# Fitting a minibinder to the PUA domain of glutamate 5-kinase

A lysine reaches out from a loop on the PUA domain of *Bacteroides thetaiotaomicron* glutamate 5-kinase, our target. Beside it lies a hydrophobic patch, and beyond that a second loop carrying more lysines. A helical minibinder is modelled across this surface. Every structure and binding verdict here comes from computation rather than measurement.

The target: KGEIHINECATDILSSEKAASILPVGITHIEGEFEKDDIVRIMDFLGNQVGVGKANCDSAQAREAMGKHGKKPVVHYDY

The starting binder: SMYNEAMMLIAVADYQLNLSPEQLNLAKELARSPKAQKELIKILDEAISEADELFKTDIDDDEMGRRTDEIAEKLFKRLQALKKKVQ

Folding the sequences together gives this model.
């Protein structure tokens, strides 16, 4: 349904399994369109798929928040 | 090493909470202190857990910003107390 690309920092944090929320500040690129509760693909900074997650907002909202601090998670990561 | 673990937790907290330079610098200072490292890790783990639970709640962006700032400030006060304890 859509792809969310995350930066190196967010990639490392997800691999540590200390946090499961993908925040706007960690997102570098959004491809495709999705709605809240859709399952989206998570792509690392190298372009490899590292997992999937449940969207916490739609793709328009995610693009608006992208890169910003203090915002709600865009995706809840599903291990 | 406890230093490496502390530095990793600082990075997670900074990602979740957008720590100020003052908050970040104090955390890094404590990570370099052998006397402080064990308690620092505990304090960071607790703040990270609070943030993670907060992110599961259904609140708007303004409230999320306020709540994350509150967690960051609580964390900072605990770090200040730790610094005094180990001085």
């Amino acid at each position: 349904k859509g792809e969310i690309h995350i930066n190196e920092c967010a990639t490392d944090i997800l691999s540590s399994e200390k946090a499961a929320s993908i925040l706007p500040v960690g997102i570098t690129h959004i491809e495709g369109e999705f709605e809240k509760d859709d399952i989206v693909r998570i792509m690392d900074f190298l372009g490899n798929q590292v997992g999937v997650g449940k969207a916490n907002c739609d793709s328009a909202q995610a693009r608006e928040a992208m890169g910003k601090h203090g915002k709600k998670p865009v995706v809840h990561y599903d291990y | 090493s406890m230093y490496n673990e502390a530095m990793m937790l600082i990075a997670v907290a900074d990602y979740q909470l957008n720590l100020s330079p003052e908050q970040l610098n104090l955390a890094k200072e404590l990570a370099r202190s052998p006397k402080a490292q064990k308690e620092l890790i505990k304090i960071l783990d607790e703040a990270i857990s609070e943030a993670d639970e907060l992110f599961k709640t259904d609140i708007d962006d303004d409230e999320m910003g306020r709540r994350t700032d509150e967690i960051a400030e609580k964390l900072f006060k605990r770090l200040q107390a730790l610094k005094k304890k180990v001085q």

Each mutant makes a few swaps in the working design, the best binder so far.

## The hydrophobic patch and the Lys18 loop

Binder Phe55 rests on target Ser21, Leu23 and Pro73, while Arg78 has no steady partner. Does aspartate in place of Phe55, with glutamate in place of Arg78, compromise predicted binding? Yes, severely, and no reliable complex emerges. A small charged group is probably a poor cover for leucine and proline.

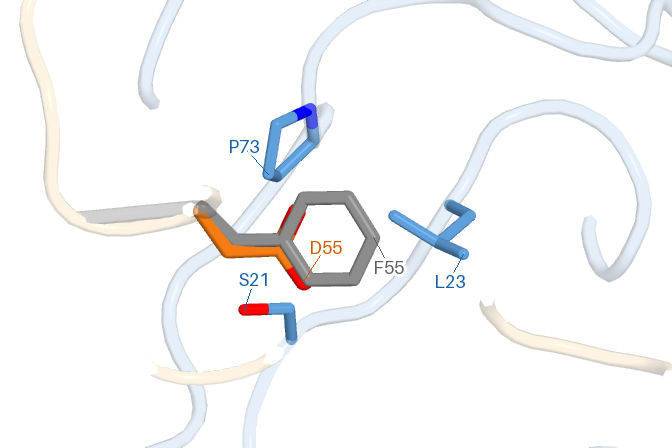
Aspartate in place of Phe55, overlaid on the earlier pose by target Ser21, Leu23 and Pro73, with the old side chain gray, the new orange and the target blue. Throughout, dashed lines are the polar contacts of just the one model drawn; the discussion ignores those that don't recur across predictions.

Binder Met8 lies against target Lys18, Asn18 hydrogen-bonds to target His69, and Pro34 makes no lasting contact. How would you rate serine in place of Met8, glycine in place of Asn18 and glutamate in place of Pro34? Harmful, by prediction. Ser8 loses touch, Gly18 only grazes His69, and binder Asp45 loses its salt bridge to Lys18. A new backbone hydrogen bond from binder Gly65 to target Gly70 apparently cannot compensate.

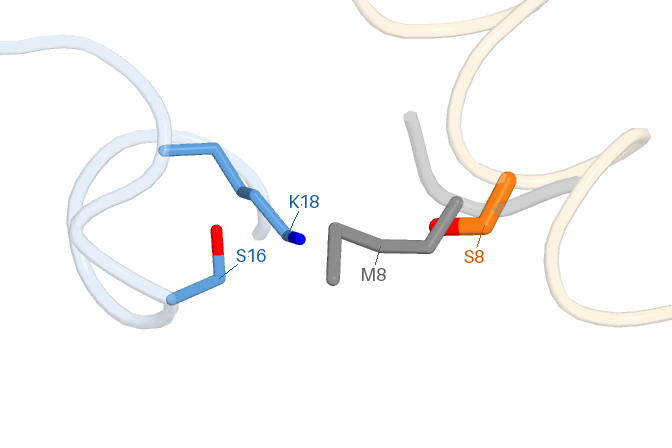
Serine in place of Met8, near target Ser16 and Lys18.

Binder Ile48 and Lys56, flanking Phe55, brush target Lys18 and His76 respectively. Is it favourable to put phenylalanine in place of Ile48, valine in place of Phe55 and arginine in place of Lys56? No, the prediction is very unfavourable, with no dependable docking. Valine may be too short to span the ring's patch.

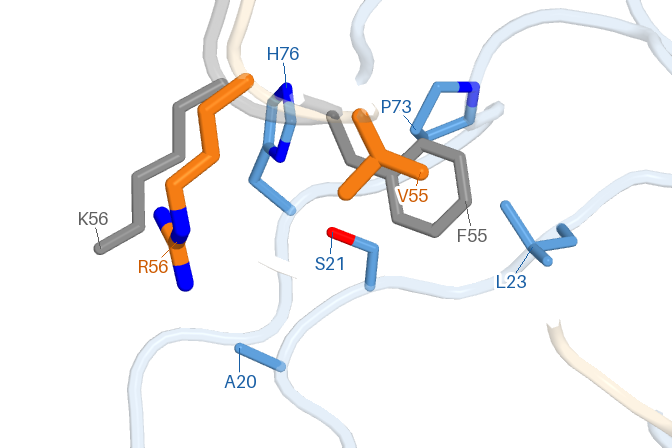
Valine in place of Phe55 and arginine in place of Lys56, by target Ser21, Leu23, Pro73 and His76.

Binder Tyr15 nestles against target Ala10, Ile13, Leu23 and Val25 and hydrogen-bonds to the backbone of Ser21 and Leu23. Binder Asp45 pairs with target Lys18. Which should bind more strongly, the working design or a mutant with isoleucine in place of Tyr15 and asparagine in place of Asp45? The working design, by far; the mutant cannot be placed with confidence. Losing the ring, its hydroxyl or the charge could each be costly.

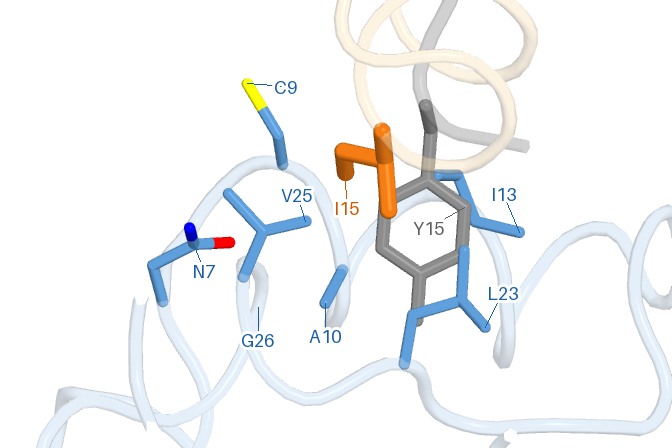
Isoleucine in place of Tyr15, among target Ala10, Ile13, Leu23 and Val25.

Binder Ile59 skims target Lys72, while Asp45 and Phe55 keep their salt bridge and packing. Do leucine in place of Asp45, isoleucine in place of Phe55 and lysine in place of Ile59 compromise modelled binding? Yes, badly, leaving the pose uncertain. Leucine cannot form the salt bridge, and the new lysine may repel Lys72.

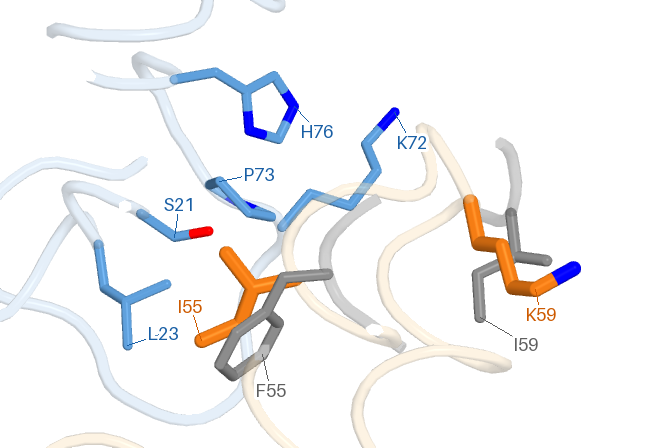
Isoleucine in place of Phe55 and lysine in place of Ile59, overlaid on the earlier pose by target Leu23, Lys72 and Pro73.

Binder Asp52 lightly touches target Ala19, Ala20 and Ser21, next to Phe55's patch, and Gly65 grazes target Gly70. How do glutamate in place of Asp52, leucine in place of Phe55 and serine in place of Gly65 rate? Very harmful, most likely, as no convincing complex is predicted. Leucine keeps the hydrophobic character, so the flat shape of phenylalanine may matter too.

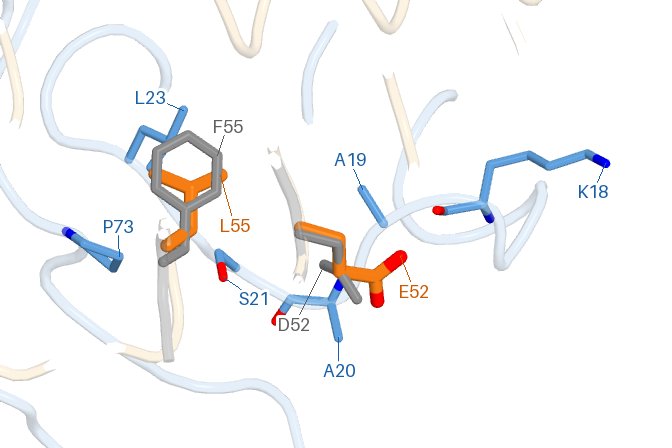
Leucine in place of Phe55 and glutamate in place of Asp52, overlaid on the earlier pose by target Ala19, Ser21, Leu23 and Pro73.

Binder Leu9 leans on target Lys18, Gln16 just reaches target Ala19 and Leu23, and Leu79 has no regular contact. Could you say whether alanine in place of Leu9, phenylalanine in place of Gln16 and methionine in place of Leu79 are favourable? No, they are predicted to be strongly unfavourable, and the docking becomes unreliable. A bulky ring at 16 might crowd the target's loop.

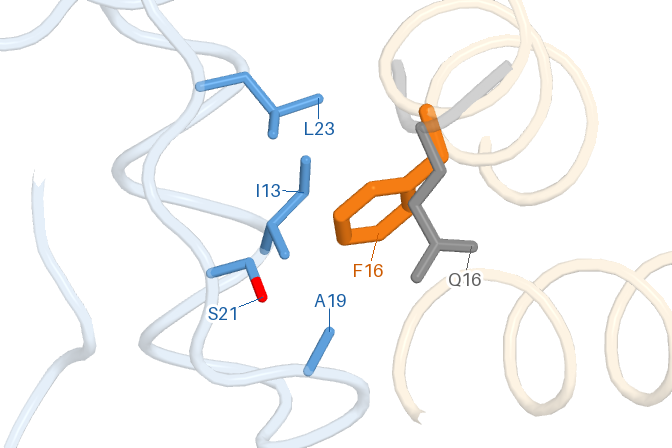
Phenylalanine in place of Gln16, near target Ile13, Ala19, Ser21 and Leu23.

Binder Asn18, Asp45 and Phe55 hold target His69, Lys18 and the Leu23 patch respectively. With leucine in place of Asn18, asparagine in place of Asp45 and methionine in place of Phe55, which design should bind more strongly? The working design, by a wide margin, and the mutant finds no trustworthy pose. A hydrogen bond, a charge and a ring go together, so none can be singled out.

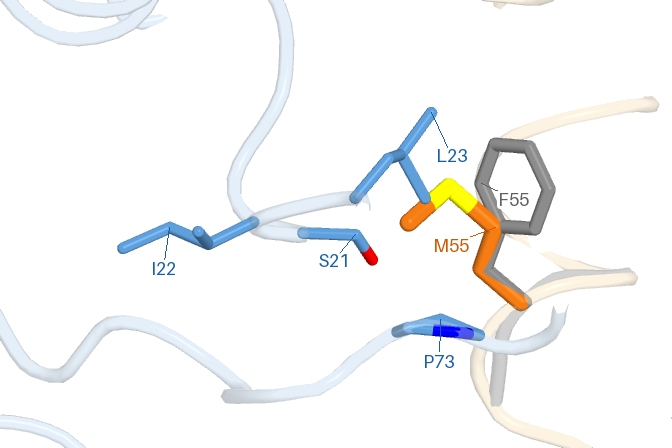
Methionine in place of Phe55, overlaid on the earlier pose by target Ser21, Leu23 and Pro73.

Binder Ala27 makes no steady contact, and Asp52 only brushes the target from Ala19 to Ser21. Does glycine in place of Ala27, with asparagine in place of Asp52, compromise predicted binding? No, it is an improvement, and both swaps enter the working design. Asn52 hydrogen-bonds to the backbone of target Lys18, while Gly27 gains no partner. An amide can donate a hydrogen to a backbone carbonyl, as charged aspartate cannot, which plausibly explains the gain.

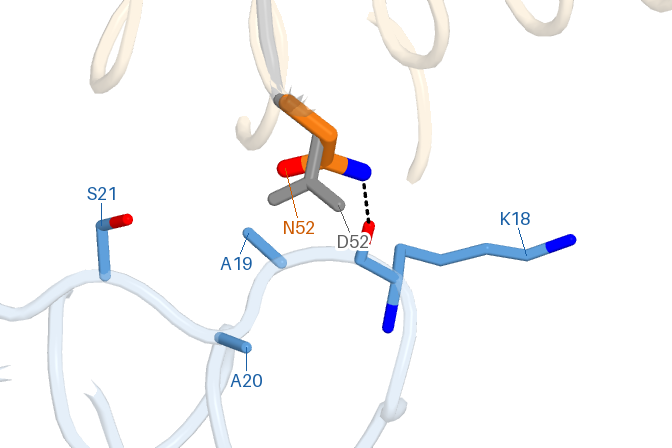
Asparagine in place of Asp52, beside target Lys18, Ala19, Ala20 and Ser21.

The binder's Tyr15 and Phe55 both pack against target Leu23, and the tyrosine also bonds to the target's backbone. How would you rate phenylalanine in place of Tyr15 with tyrosine in place of Phe55? Very harmful, by prediction, with no credible complex. Both rings survive, so the hydroxyl seems to be needed at 15, unwelcome at 55, or both.

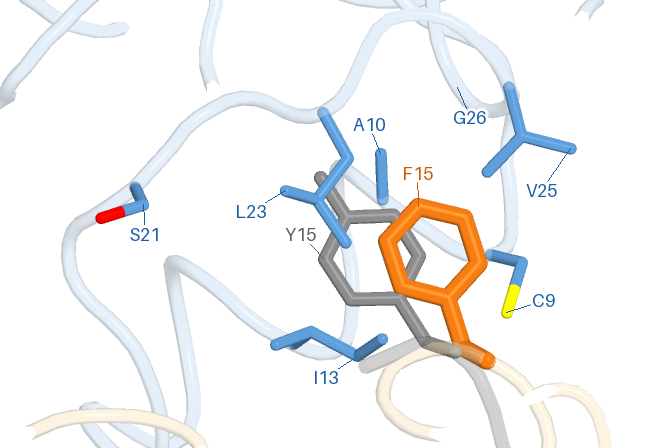
Phenylalanine in place of Tyr15, among target Ala10, Ile13, Ser21, Leu23 and Val25.

## The His69 to Pro73 loop and the edges of the site

Binder Leu9 rests on target Lys18 and Met64 on target Lys72, while Ile43 has no steady contact. Is it favourable to put alanine in place of Leu9, valine in place of Ile43 and valine in place of Met64? Yes, the prediction is favourable, and all three carry forward. Val64 packs against both Lys71 and Lys72, although Ala9 hardly reaches Lys18 and binder Tyr15 slips off target Ala10. Compact valine may fit the lysines' hydrocarbon stems better. Ala9 is evidently tolerable, casting suspicion on its earlier companions, Phe16 and Met79.

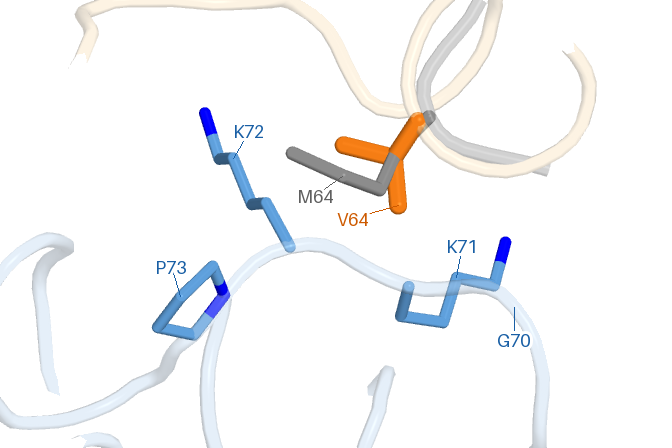
Valine in place of Met64, against target Gly70, Lys71, Lys72 and Pro73.

Binder Asp61 lies against target Lys71 and hydrogen-bonds to the backbone of Lys72; Asn18 and Asp45 still hold target His69 and Lys18. Which should bind more strongly, the working design or one with glutamate in place of Asn18, glutamate in place of Asp45 and methionine in place of Asp61? The working design, by a long way, with the mutant's position unresolved. Methionine's side chain cannot replace the polar grip at 61, and the longer acid at 45 may fit poorly.

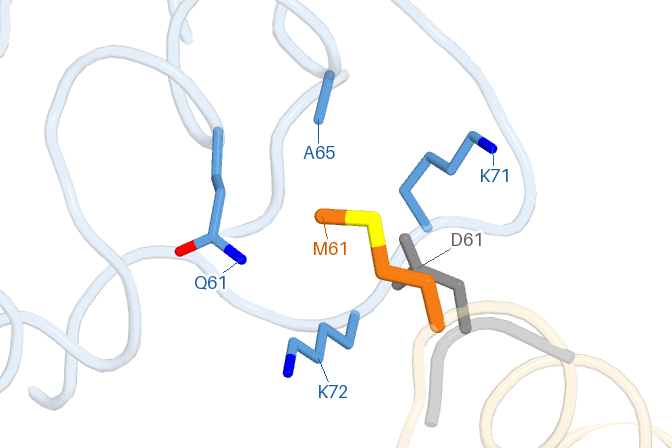
Methionine in place of Asp61, near target Lys71 and Lys72.

Binder Phe55 covers target Pro73, while Asp61 and Val64 meet the neighbouring Lys71 and Lys72. Do methionine in place of Phe55, glutamine in place of Asp61 and glutamine in place of Val64 compromise modelled binding? Yes, greatly, and no firm pose remains. Flexible side chains replace a ring, an acid and a compact hydrophobe, probably loosening the hold on this loop.

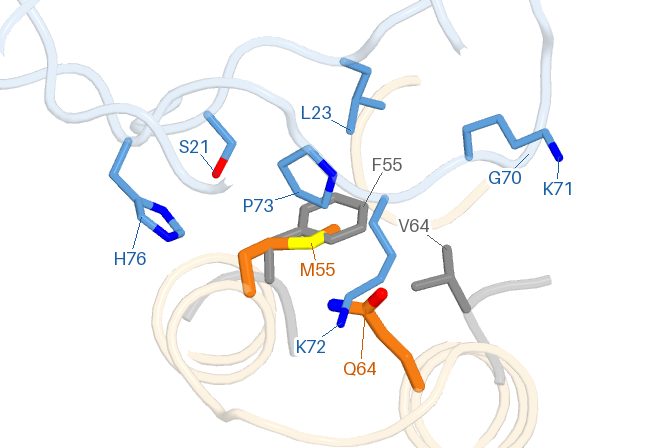
Methionine in place of Phe55 and glutamine in place of Val64, by target Leu23, Lys71, Lys72 and Pro73.

Binder Ala11 grazes target Ile13, Gln16 skims target Ala19 and Leu23, and Val64 sits on both loop lysines. How do valine in place of Ala11, methionine in place of Gln16 and leucine in place of Val64 rate? Harmful, most likely, the model says. Val11 now packs on Ile13, Met16 packs on Ala19, and binder Asn52 gains a bond to target Ala20's backbone. Yet Leu64 keeps only Lys72, and binder Phe55 leaves target Ser21. The added bulk may shift the binder from a better seat.

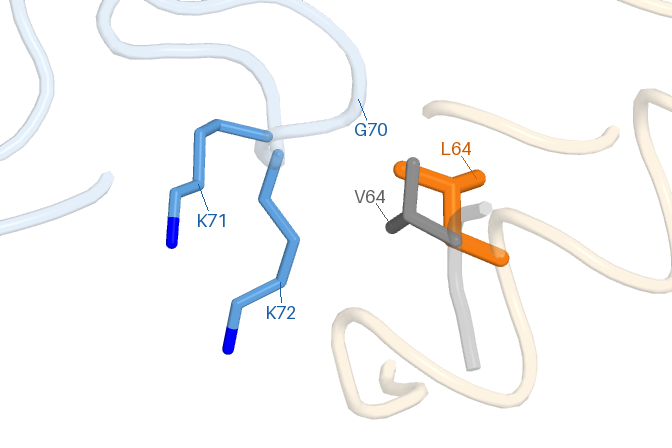
Leucine in place of Val64, by target Gly70, Lys71 and Lys72.

Binder Tyr15 still packs on target Ile13, Leu23 and Val25 and bonds to the backbone, while Ile59 brushes target Lys72. Is isoleucine in place of Tyr15, with glutamine in place of Ile59, a favourable change? No, it is predicted to be deeply unfavourable, without a reliable docking. Asp45 is intact this time, which strengthens the case that losing the tyrosine is costly.

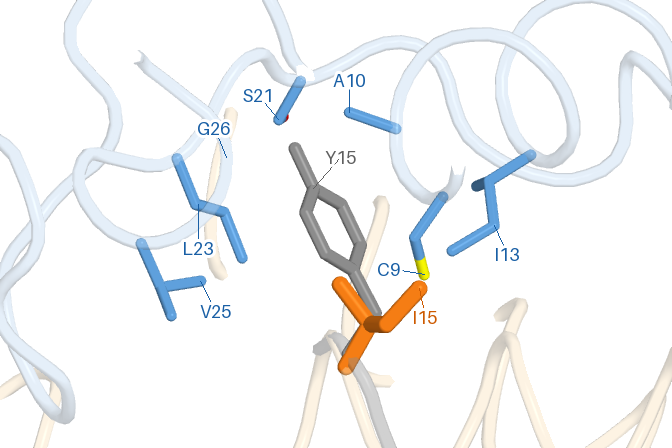
Isoleucine in place of Tyr15, overlaid on the earlier pose among target Ala10, Ile13, Leu23 and Val25.

Binder Ile59 and Gly65 barely meet target Lys72 and Gly70 respectively, and binder Asp69 has no steady partner. With valine in place of Ile59, serine in place of Gly65 and alanine in place of Asp69, which design should bind more strongly? The mutant appears stronger and becomes the working design. The swapped positions touch the target no more than before, though binder Tyr15 regains target Ala10. The contacts leave the gain largely unexplained; serine and alanine might steady the binder's fourth helix.

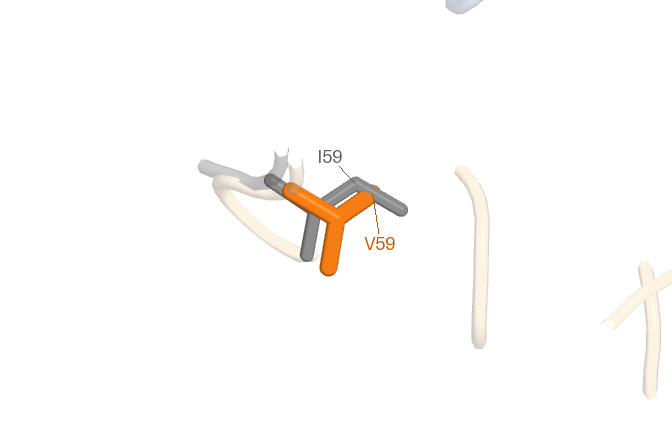
Valine in place of Ile59, with no target residue near enough to draw.

Binder Asn18 hydrogen-bonds to target His69, and Asn52 to the backbone of target Lys18. Does glycine in place of Asn18, with tyrosine in place of Asn52, compromise predicted binding? Yes, heavily. Tyr52 packs on target Ala19, Ala20 and His76, and binder Val64 gains target Gly70. However, both hydrogen bonds vanish, Gly18 scarcely touches His69, and binder Phe55 loses target Ser21. The extra packing seems a poor trade for well-placed polar bonds.

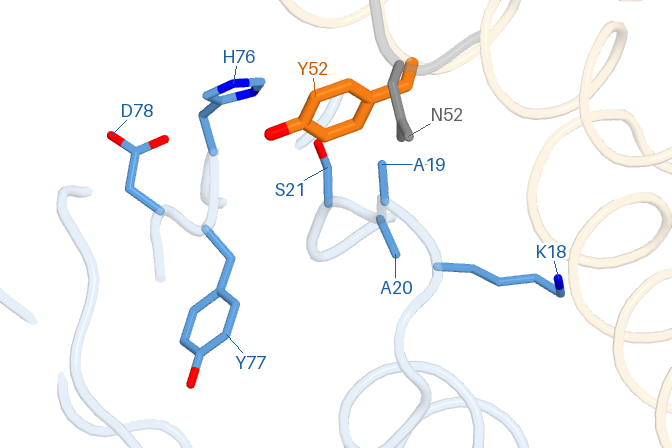
Tyrosine in place of Asn52, near target Lys18, Ala19, Ala20 and His76.

## The whole interface

The best design carries Ala9, Gly27, Val43, Asn52, Val59, Val64, Ser65 and Ala69. It is predicted to bind far better than the starting binder, with a confidently modelled interface.

Its sequence: SMYNEAMMAIAVADYQLNLSPEQLNLGKELARSPKAQKELIKVLDEAISEANELFKTDVDDDEVSRRTAEIAEKLFKRLQALKKKVQ

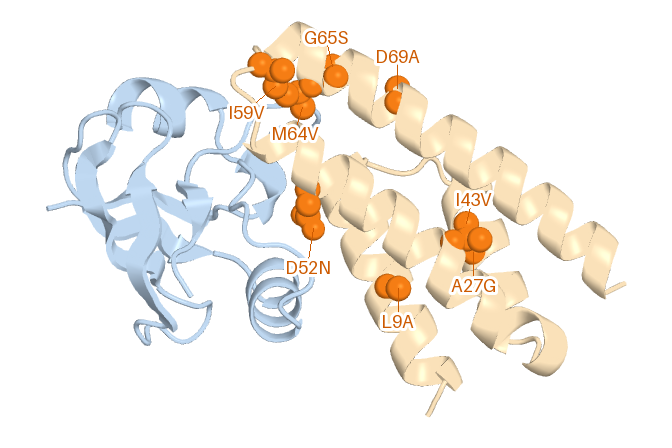
The final complex, with the target pale blue, the binder pale orange and side chains that differ from the start as orange spheres.

The predictions favour two binder rings around target Leu23. Tyrosine at 15 covers target Ala10, Ile13 and Val25 and bonds to the backbone, while phenylalanine at 55 covers target Ser21 and Pro73. Every mutant replacing either fares far worse, though always alongside other swaps.

Around target Lys18, they favour aspartate at binder position 45 for the charge, asparagine at 52 for the backbone, and hydrophobic Val12 and Ile48 for packing, with binder Met8 resting on nearby target Ser16. On the second loop, they favour asparagine at binder position 18 for target His69, aspartate at 61 for a salt bridge to target Lys71 and a bond to Lys72's backbone, and compact valine at 64 against both lysines.

The models argue against altering the rings, removing the acids that face the lysines, and adding bulk at 16, 52 or 64, even when that bulk brings new contacts.